Designing a nanobody against a cyanobacterial DUF1822 family protein

How do you bind a surface where greasy side chains sit among charged ones? This site on a DUF1822 family protein from Cyanophyceae mixes leucine and phenylalanine with lysine, arginine and glutamate, so a binder has to cover nonpolar surface without stranding charges away from water.

Target: MKLIFSVRTDPQPSEPTVKRAKLFDVEFQLGRQPAVLLMAITPETEQKVGVLVQLHPANGETYLPTNFQLSLLTETGEILQTVQSRSQDNYIQLKRFRGLVGERFNLQLRLGSTSIKESFTI

Starting nanobody: QVQLQESGGGLVQAGGSLRLSCATSTHISSINTMAWFRQAPGKEREFVAVLRLSGGLTDYANSVKNRFTISRDNAKNTVYLQMNSLKPEDTAVYYCAAAFEISLTITPEEFDNWGQGTQVTVSS

The two are predicted to dock like this:
């Protein structure tokens, strides 16, 4: 399944746009493990955004399961970064990355032998 | 902020080889991406090669693929560009660049830290 997630900025033509982070959450089910991705998308220029991605436990749980992986992949599948939860992590977070409007990337979640990869468009 | 120092440029005959070095002022493990760009007279600065340090991923411009190799020496905090089978079209100032943030694409605008450049001249 492919999720399309776009940032729409509709600036009025008469004044400069104030840059603001836009927040999105995406729920996933990895086998029996629910989880929530939180994304903050900040315009940097008209065509560039900064992206911050966190993985959180779902349904009010305090901690992620141990060894829950979150990876950033390019559209062609190259791994750019991976982070992994440890015991008692409230969330894990990718290092901030930048992209162009219209550019695609993938996030991969892995826990044990189960994984899911989802595609996003900036 | 990081200081970048290129070396190894010079004059070489077509078909020859050079190795460029880019020494960094900080531990290379703190840098996400190192790249080489070049600028020929009258042209815009263009991508040559990239190394994403955390994963070891490399990529090259089509014009240099299979002739140039980017590599690193972590102990020396240095990135190299091995240039083989050089052509007159490779004549340019070569710049080393570093980025601390990850970018999905590699363009000059994604790099805030640049060396001063080293001249490579390939004679026919």
């Amino acid at each position: 399944m492919k999720l399309i997630f776009s940032v729409r900025t509709d600036p009025q033509p008469s004044e400069p746009t104030v840059k603001r982070a836009k927040l999105f959450d995406v729920e996933f089910q990895l086998g029996r493990q629910p989880a929530v991705l939180l994304m903050a998308i900040t315009p940097e220029t008209e065509q560039k955004v900064g992206v911050l991605v966190q993985l959180h436990p779902a349904n009010g749980e305090t901690y992620l399961p141990t060894n829950f992986q979150l990876s950033l992949l390019t559209e062609t599948g190259e791994i750019l970064q991976t982070v992994q939860s440890r015991s008692q992590d409230n969330y894990i977070q990718l290092k901030r990355f930048r992209g162009l409007v219209g550019e695609r990337f993938n996030l991969q979640l892995r826990l044990g032998s189960t994984s899911i990869k989802e595609s996003f468009t900036i | 902020q990081v200081q970048l120092q290129e070396s190894g440029g010079g004059l070489v005959q077509a078909g020859g080889s050079l190795r460029l070095s880019c020494a960094t002022s900080t531990h290379i493990s703190s840098i996400n991406t190192m790249a080489w760009f070049r600028q020929a007279p009258g042209k815009e600065r263009e991508f040559v090669a990239v190394l994403r340090l955390s994963g070891g991923l490399t990529d090259y411009a089509n014009s240099v693929k299979n002739r140039f190799t980017i590599s690193r020496d972590n102990a020396k905090n240095t990135v190299y560009l091995q240039m083989n089978s050089l052509k007159p079209e490779d004549t340019a100032v070569y710049y080393c660049a570093a980025a601390f943030e990850i970018s999905l694409t590699i363009t000059p605008e994604e790099f805030d830290n640049w060396g001063q450049g080293t001249q490579v001249t390939v004679s026919s």

Numbering is sequential along each chain. All structures and outcomes here are computed, with binding judged from predicted interfaces rather than measured.

The nanobody starts out touching the target through CDR2 and, mostly, CDR3, whose backbone hydrogen-bonds to the strand carrying target R98.

(1) Two CDR3 mutations, I to F at position 102 and L to Q at position 104, make predicted affinity fall sharply. Originally, binder I102 contacts target L80, Q81 and F97, while binder L104 contacts target F97, G99, E103 and F105. The candidate has no reliable pose, and this pair alone cannot separate added bulk from added polarity.

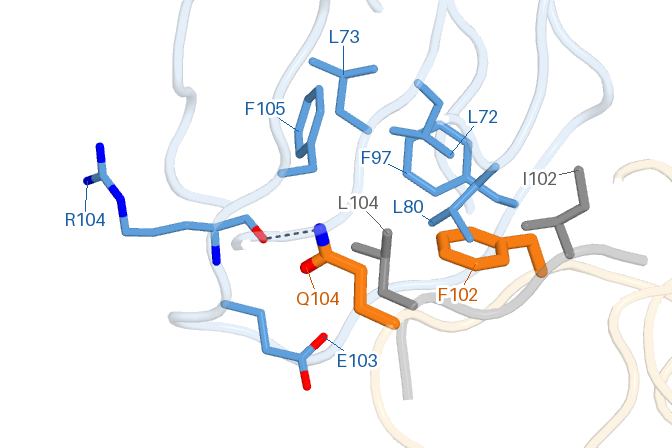
I102F and L104Q near target L80, F97 and F105, with old side chains gray, new ones orange and target residues blue. The close-ups each come from a single predicted structure, whose polar contacts are dashed; the text counts only contacts that most of the models share.

(2) With S to I at position 103 in CDR3, the modelled interface improves. Serine only grazes target L80 and R98, whereas isoleucine rests against R98, plausibly covering the arginine's nonpolar stem. The salt bridge to target K48 also passes from binder E110 to D112. This becomes the best design so far.

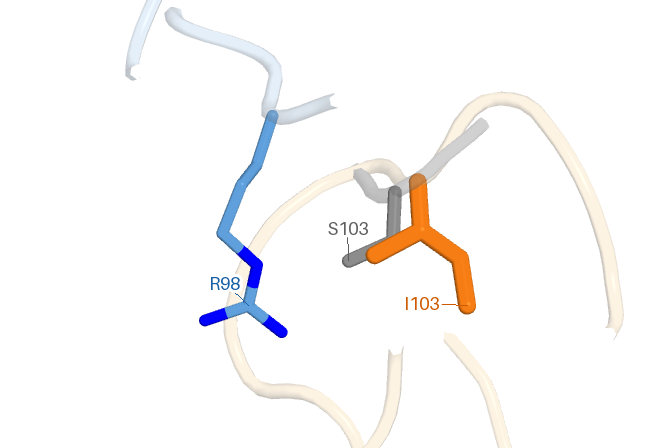
S103I beside target R98.

(3) Changing T to R at position 105 in CDR3 leaves predicted affinity about level. A hydrogen bond to target E103 gives way to packing against the same residue, apparently an even trade. Threonine stays.

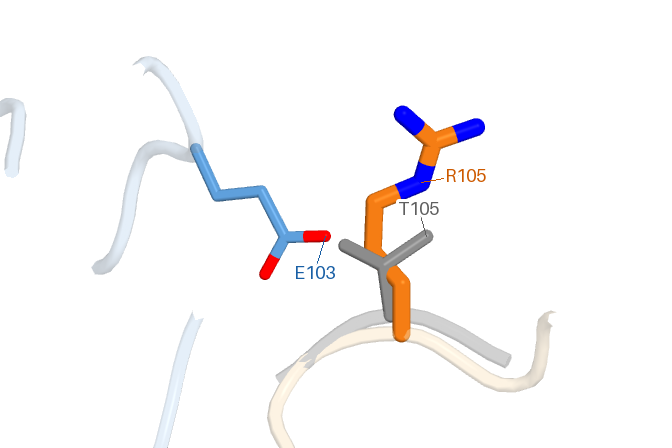
T105R beside target E103.

(4) I to Y at position 102 is predicted to impair binding severely. Isoleucine fits against target L80, Q81 and F97, but tyrosine yields no dependable pose. The ring may be too large for that space, which would also fit candidate 1.

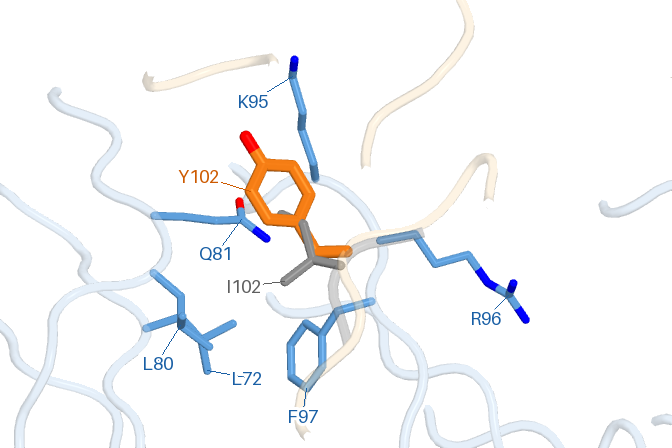
I102Y with target L80, Q81 and F97.

(5) Predicted affinity rises with E to M at position 110 in CDR3. Glutamate lies against target L100, close to the like charge of target E103. Methionine keeps the backbone hydrogen bond to target R98 and spreads across K48, G99 and L100. Relieved repulsion and better nonpolar coverage probably both help, and the mutation is carried forward.

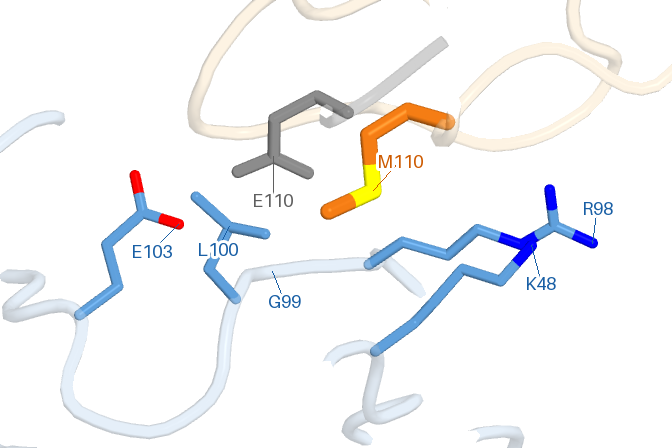
E110M among target K48, R98, G99, L100 and E103.

(6) G to M at position 55 in CDR2, together with F to L at position 100 in CDR3, scores above the best design so far. Methionine reaches target L80, where glycine makes no lasting contact, while neither residue at binder position 100 steadily touches the target. The new packing is an appealing explanation, but neither mutation is tested alone. Both are kept.

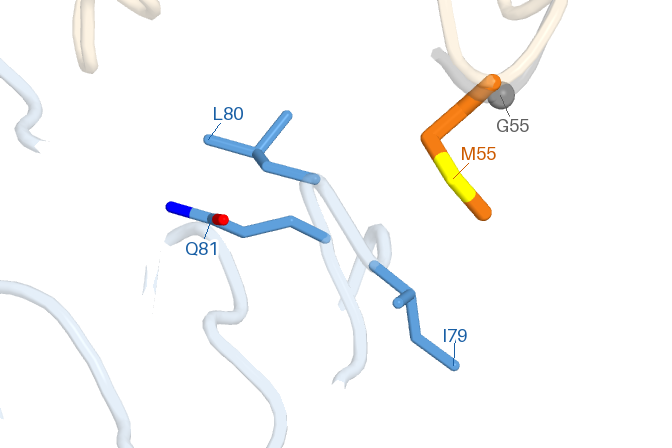
G55M near target I79, L80 and Q81.

(7) On changing L to I at position 104, the modelled interface deteriorates. Leucine by now touches target L72, F97, G99, E103 and F105. Isoleucine preserves the backbone bond to target R98 but loses L72 and G99. Branching nearer the backbone seems to fit less well, so leucine remains.

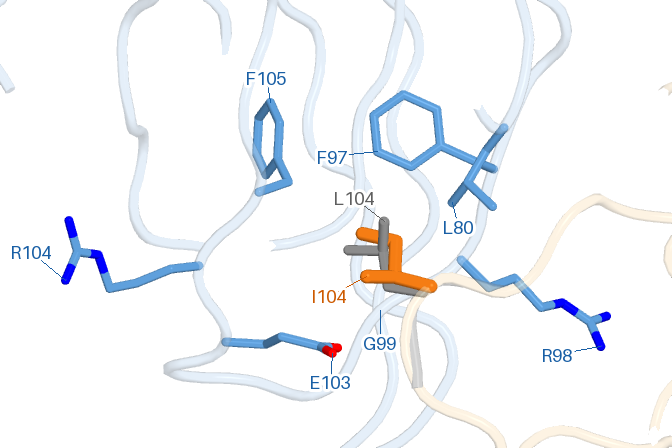
L104I with target F97, G99, E103 and F105.

(8) R to K at position 52 in CDR2 scores below the best design so far. Lysine retains arginine's contact with target L80 and adds a salt bridge to E78, but binder T105 loses its backbone bond to target E103 and binder E109 leaves target L100. The new charge pair may not repay those losses, and arginine stays.

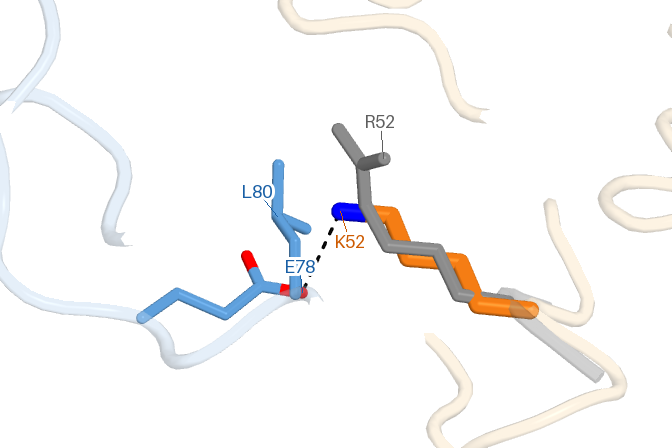
R52K beside target E78 and L80.

(9) Combining T to R at position 105 with I to V at position 106 makes little difference to predicted binding. Arginine replaces threonine's hydrogen bonds to target E103 with a salt bridge, again an apparently even exchange. Binder position 106 has no stable target contact either way. Neither mutation is kept.

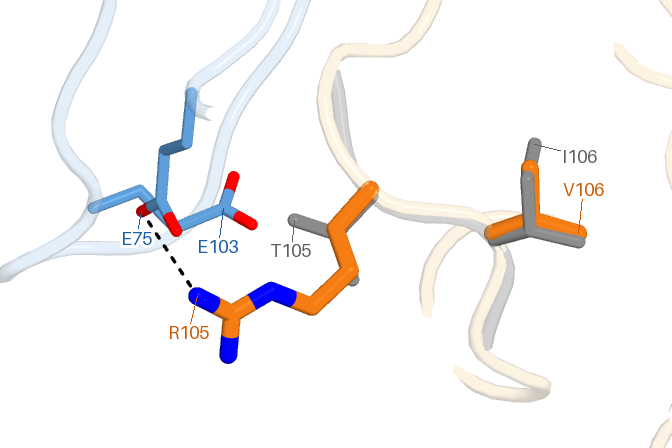
T105R and I106V, shown with target E75 and E103.

(10) Predicted affinity decreases with D to Q at position 112 in CDR3. Aspartate at this stage forms a salt bridge with target R98, which neutral glutamine hardly reaches. The charge pairing probably matters here, and aspartate is retained.

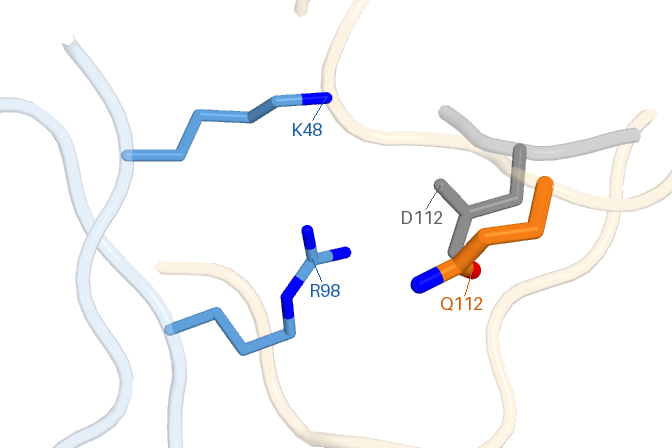
D112Q near target K48 and R98.

(11) T to I at position 107 in CDR3 scores about the same as the best design so far. Isoleucine settles against target L100, which threonine only brushes, but binder E109 loses its own contact there. The two effects may cancel, and the mutation is dropped.

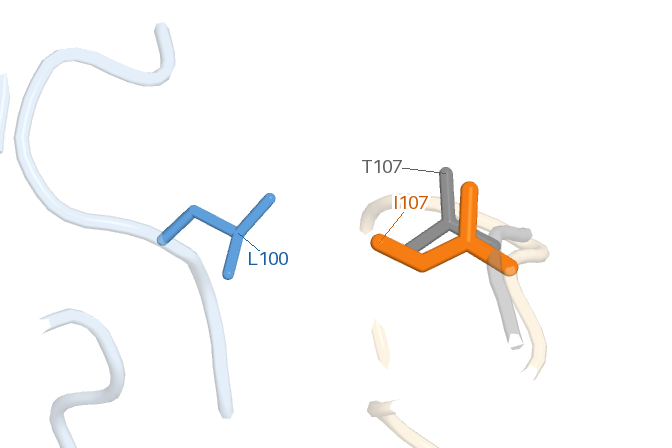
T107I beside target L100.

(12) L to P at position 104 is predicted to impair binding. Proline still touches target L72 and F97 but gives up G99, E103 and F105. It also lacks an amide hydrogen, which likely explains the loss of the backbone bond to target R98. Leucine stays.

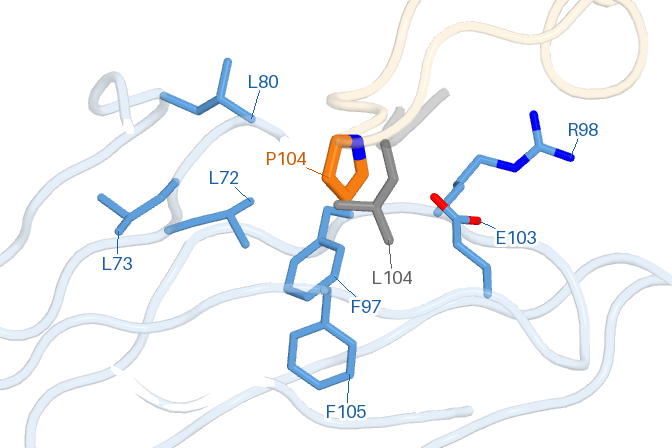
L104P with target L72, F97, R98 and F105.

(13) With L to Q at position 104, this time alone, predicted affinity falls steeply. Glutamine keeps the bond to target R98 and adds hydrogen bonds to target E103 and the backbone of target R104, yet loses L72, F97 and G99. Polar bonds appear to be a poor substitute for filling this hydrophobic patch. This mutation could by itself account for candidate 1's poor score.

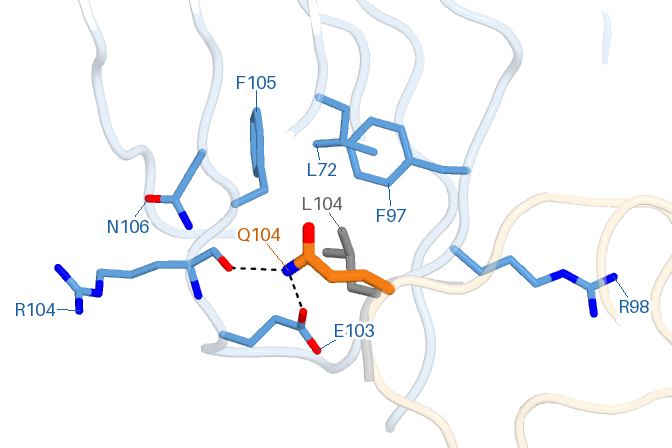
L104Q among target L72, F97, E103 and R104.

(14) The modelled interface deteriorates badly with M to D at position 110. Methionine's packing across target K48, R98, G99 and L100 disappears, leaving only a backbone hydrogen bond to R98. Aspartate is presumably too short and polar to cover this surface, so it is not adopted.

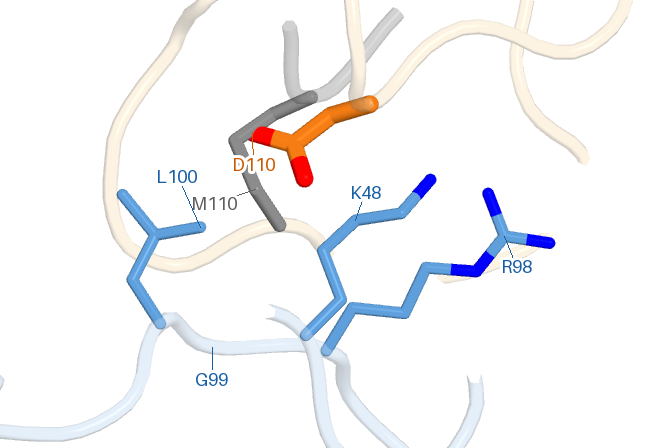
M110D near target K48, R98, G99 and L100.

(15) R to G at position 52 scores far below the best design so far. Without a side chain, this position loses its contact with target L80. That seems little for so large a drop, so arginine may also support the binder's loop conformation, though the contacts do not establish this.

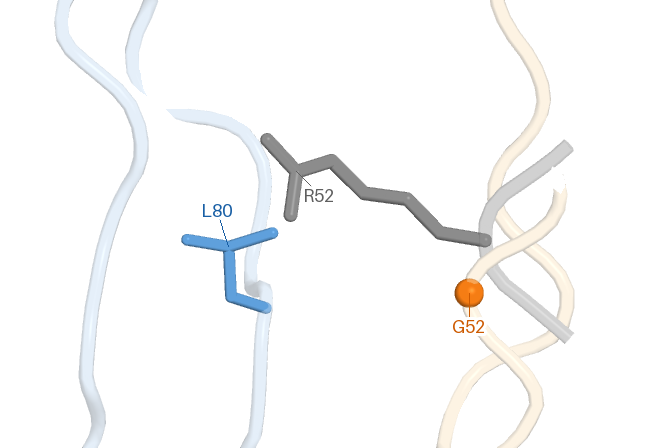
R52G beside target L80.

(16) Changing M to Y at position 110 causes a large decrease in predicted affinity. Tyrosine covers target R98, G99, L100 and E103, and hydrogen-bonds to E103 and the L100 backbone. However, it leaves target K48, while binder T105 loses its backbone bond to target E103 and binder E109 comes off target L100. The rigid ring may disturb neighbours that flexible methionine accommodates. Methionine stays.

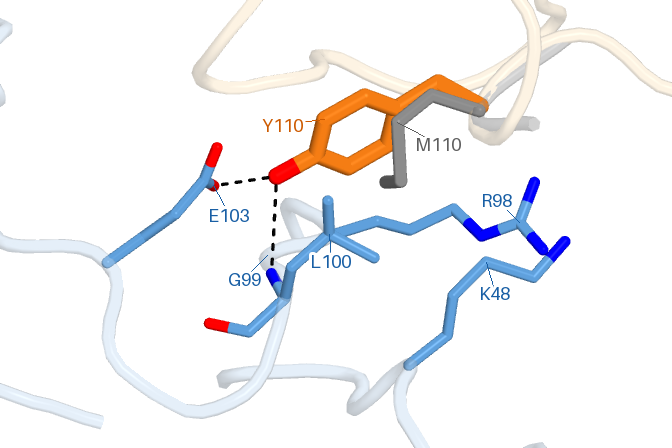
M110Y among target K48, R98, L100 and E103.

(17) L to P at position 104 plus E to Q at position 109 in CDR3 lowers predicted affinity. Glutamine preserves glutamate's contacts with target K48 and L100, while proline again loses the R98 backbone bond and much of leucine's packing. Given candidate 12, proline is the likely cause. Neither mutation is kept.

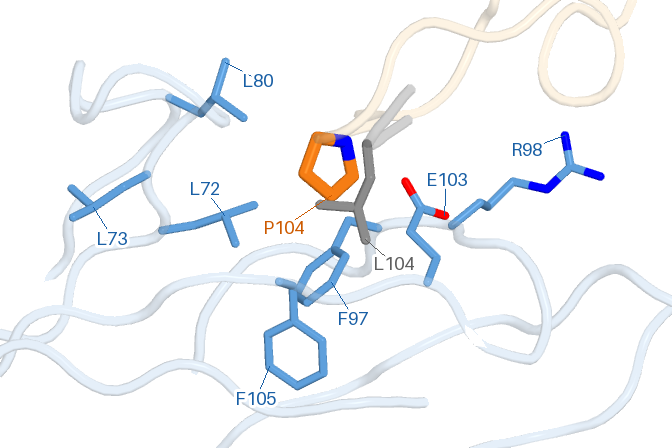
L104P shown with target L72, F97, R98 and F105.

The best design overall is candidate 6, carrying G55M, F100L, S103I and E110M. It scores far above the starting nanobody, and its interface is predicted with confidence.

Final nanobody: QVQLQESGGGLVQAGGSLRLSCATSTHISSINTMAWFRQAPGKEREFVAVLRLSMGLTDYANSVKNRFTISRDNAKNTVYLQMNSLKPEDTAVYYCAAALEIILTITPEMFDNWGQGTQVTVSS

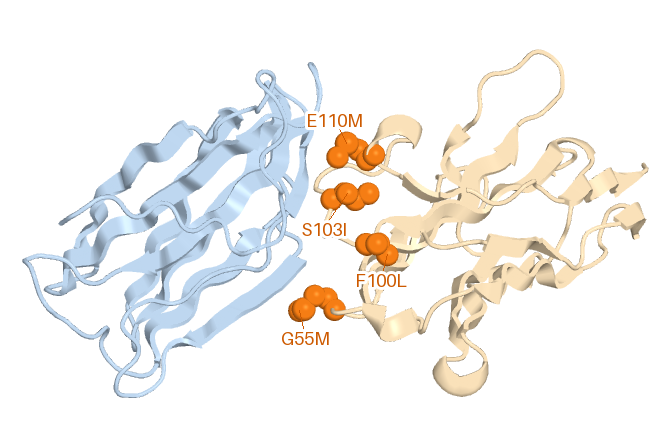
The whole final complex, with the target pale blue, the binder pale orange and side chains that differ from the start as orange spheres.

So what does this target want? The predictions favor a CDR3 that pairs its backbone with target R98 and anchors it with well-fitted aliphatic side chains: binder I102 against target L80, Q81 and F97, and binder L104 against target L72, F97 and F105. They also favor isoleucine at binder position 103 and flexible, nonpolar methionine at 110, over target K48 and L100.

Around this core, binder E101 and D112 pair with target R98, although only D112 is tested. In CDR2, arginine is preferred at 52, and M55 joins it on target L80, with its benefit inseparable from that of F100L. Binder positions 105 to 107 tolerate the mutations tried.

The models argue against aromatic rings at binder position 102, against glutamine, proline or even isoleucine at 104, and against acids or tyrosine at 110. They also disfavor replacing R52 with lysine or glycine, or D112 with glutamine. Across these candidates, a new hydrogen bond or salt bridge is not predicted to make up for lost hydrophobic fit.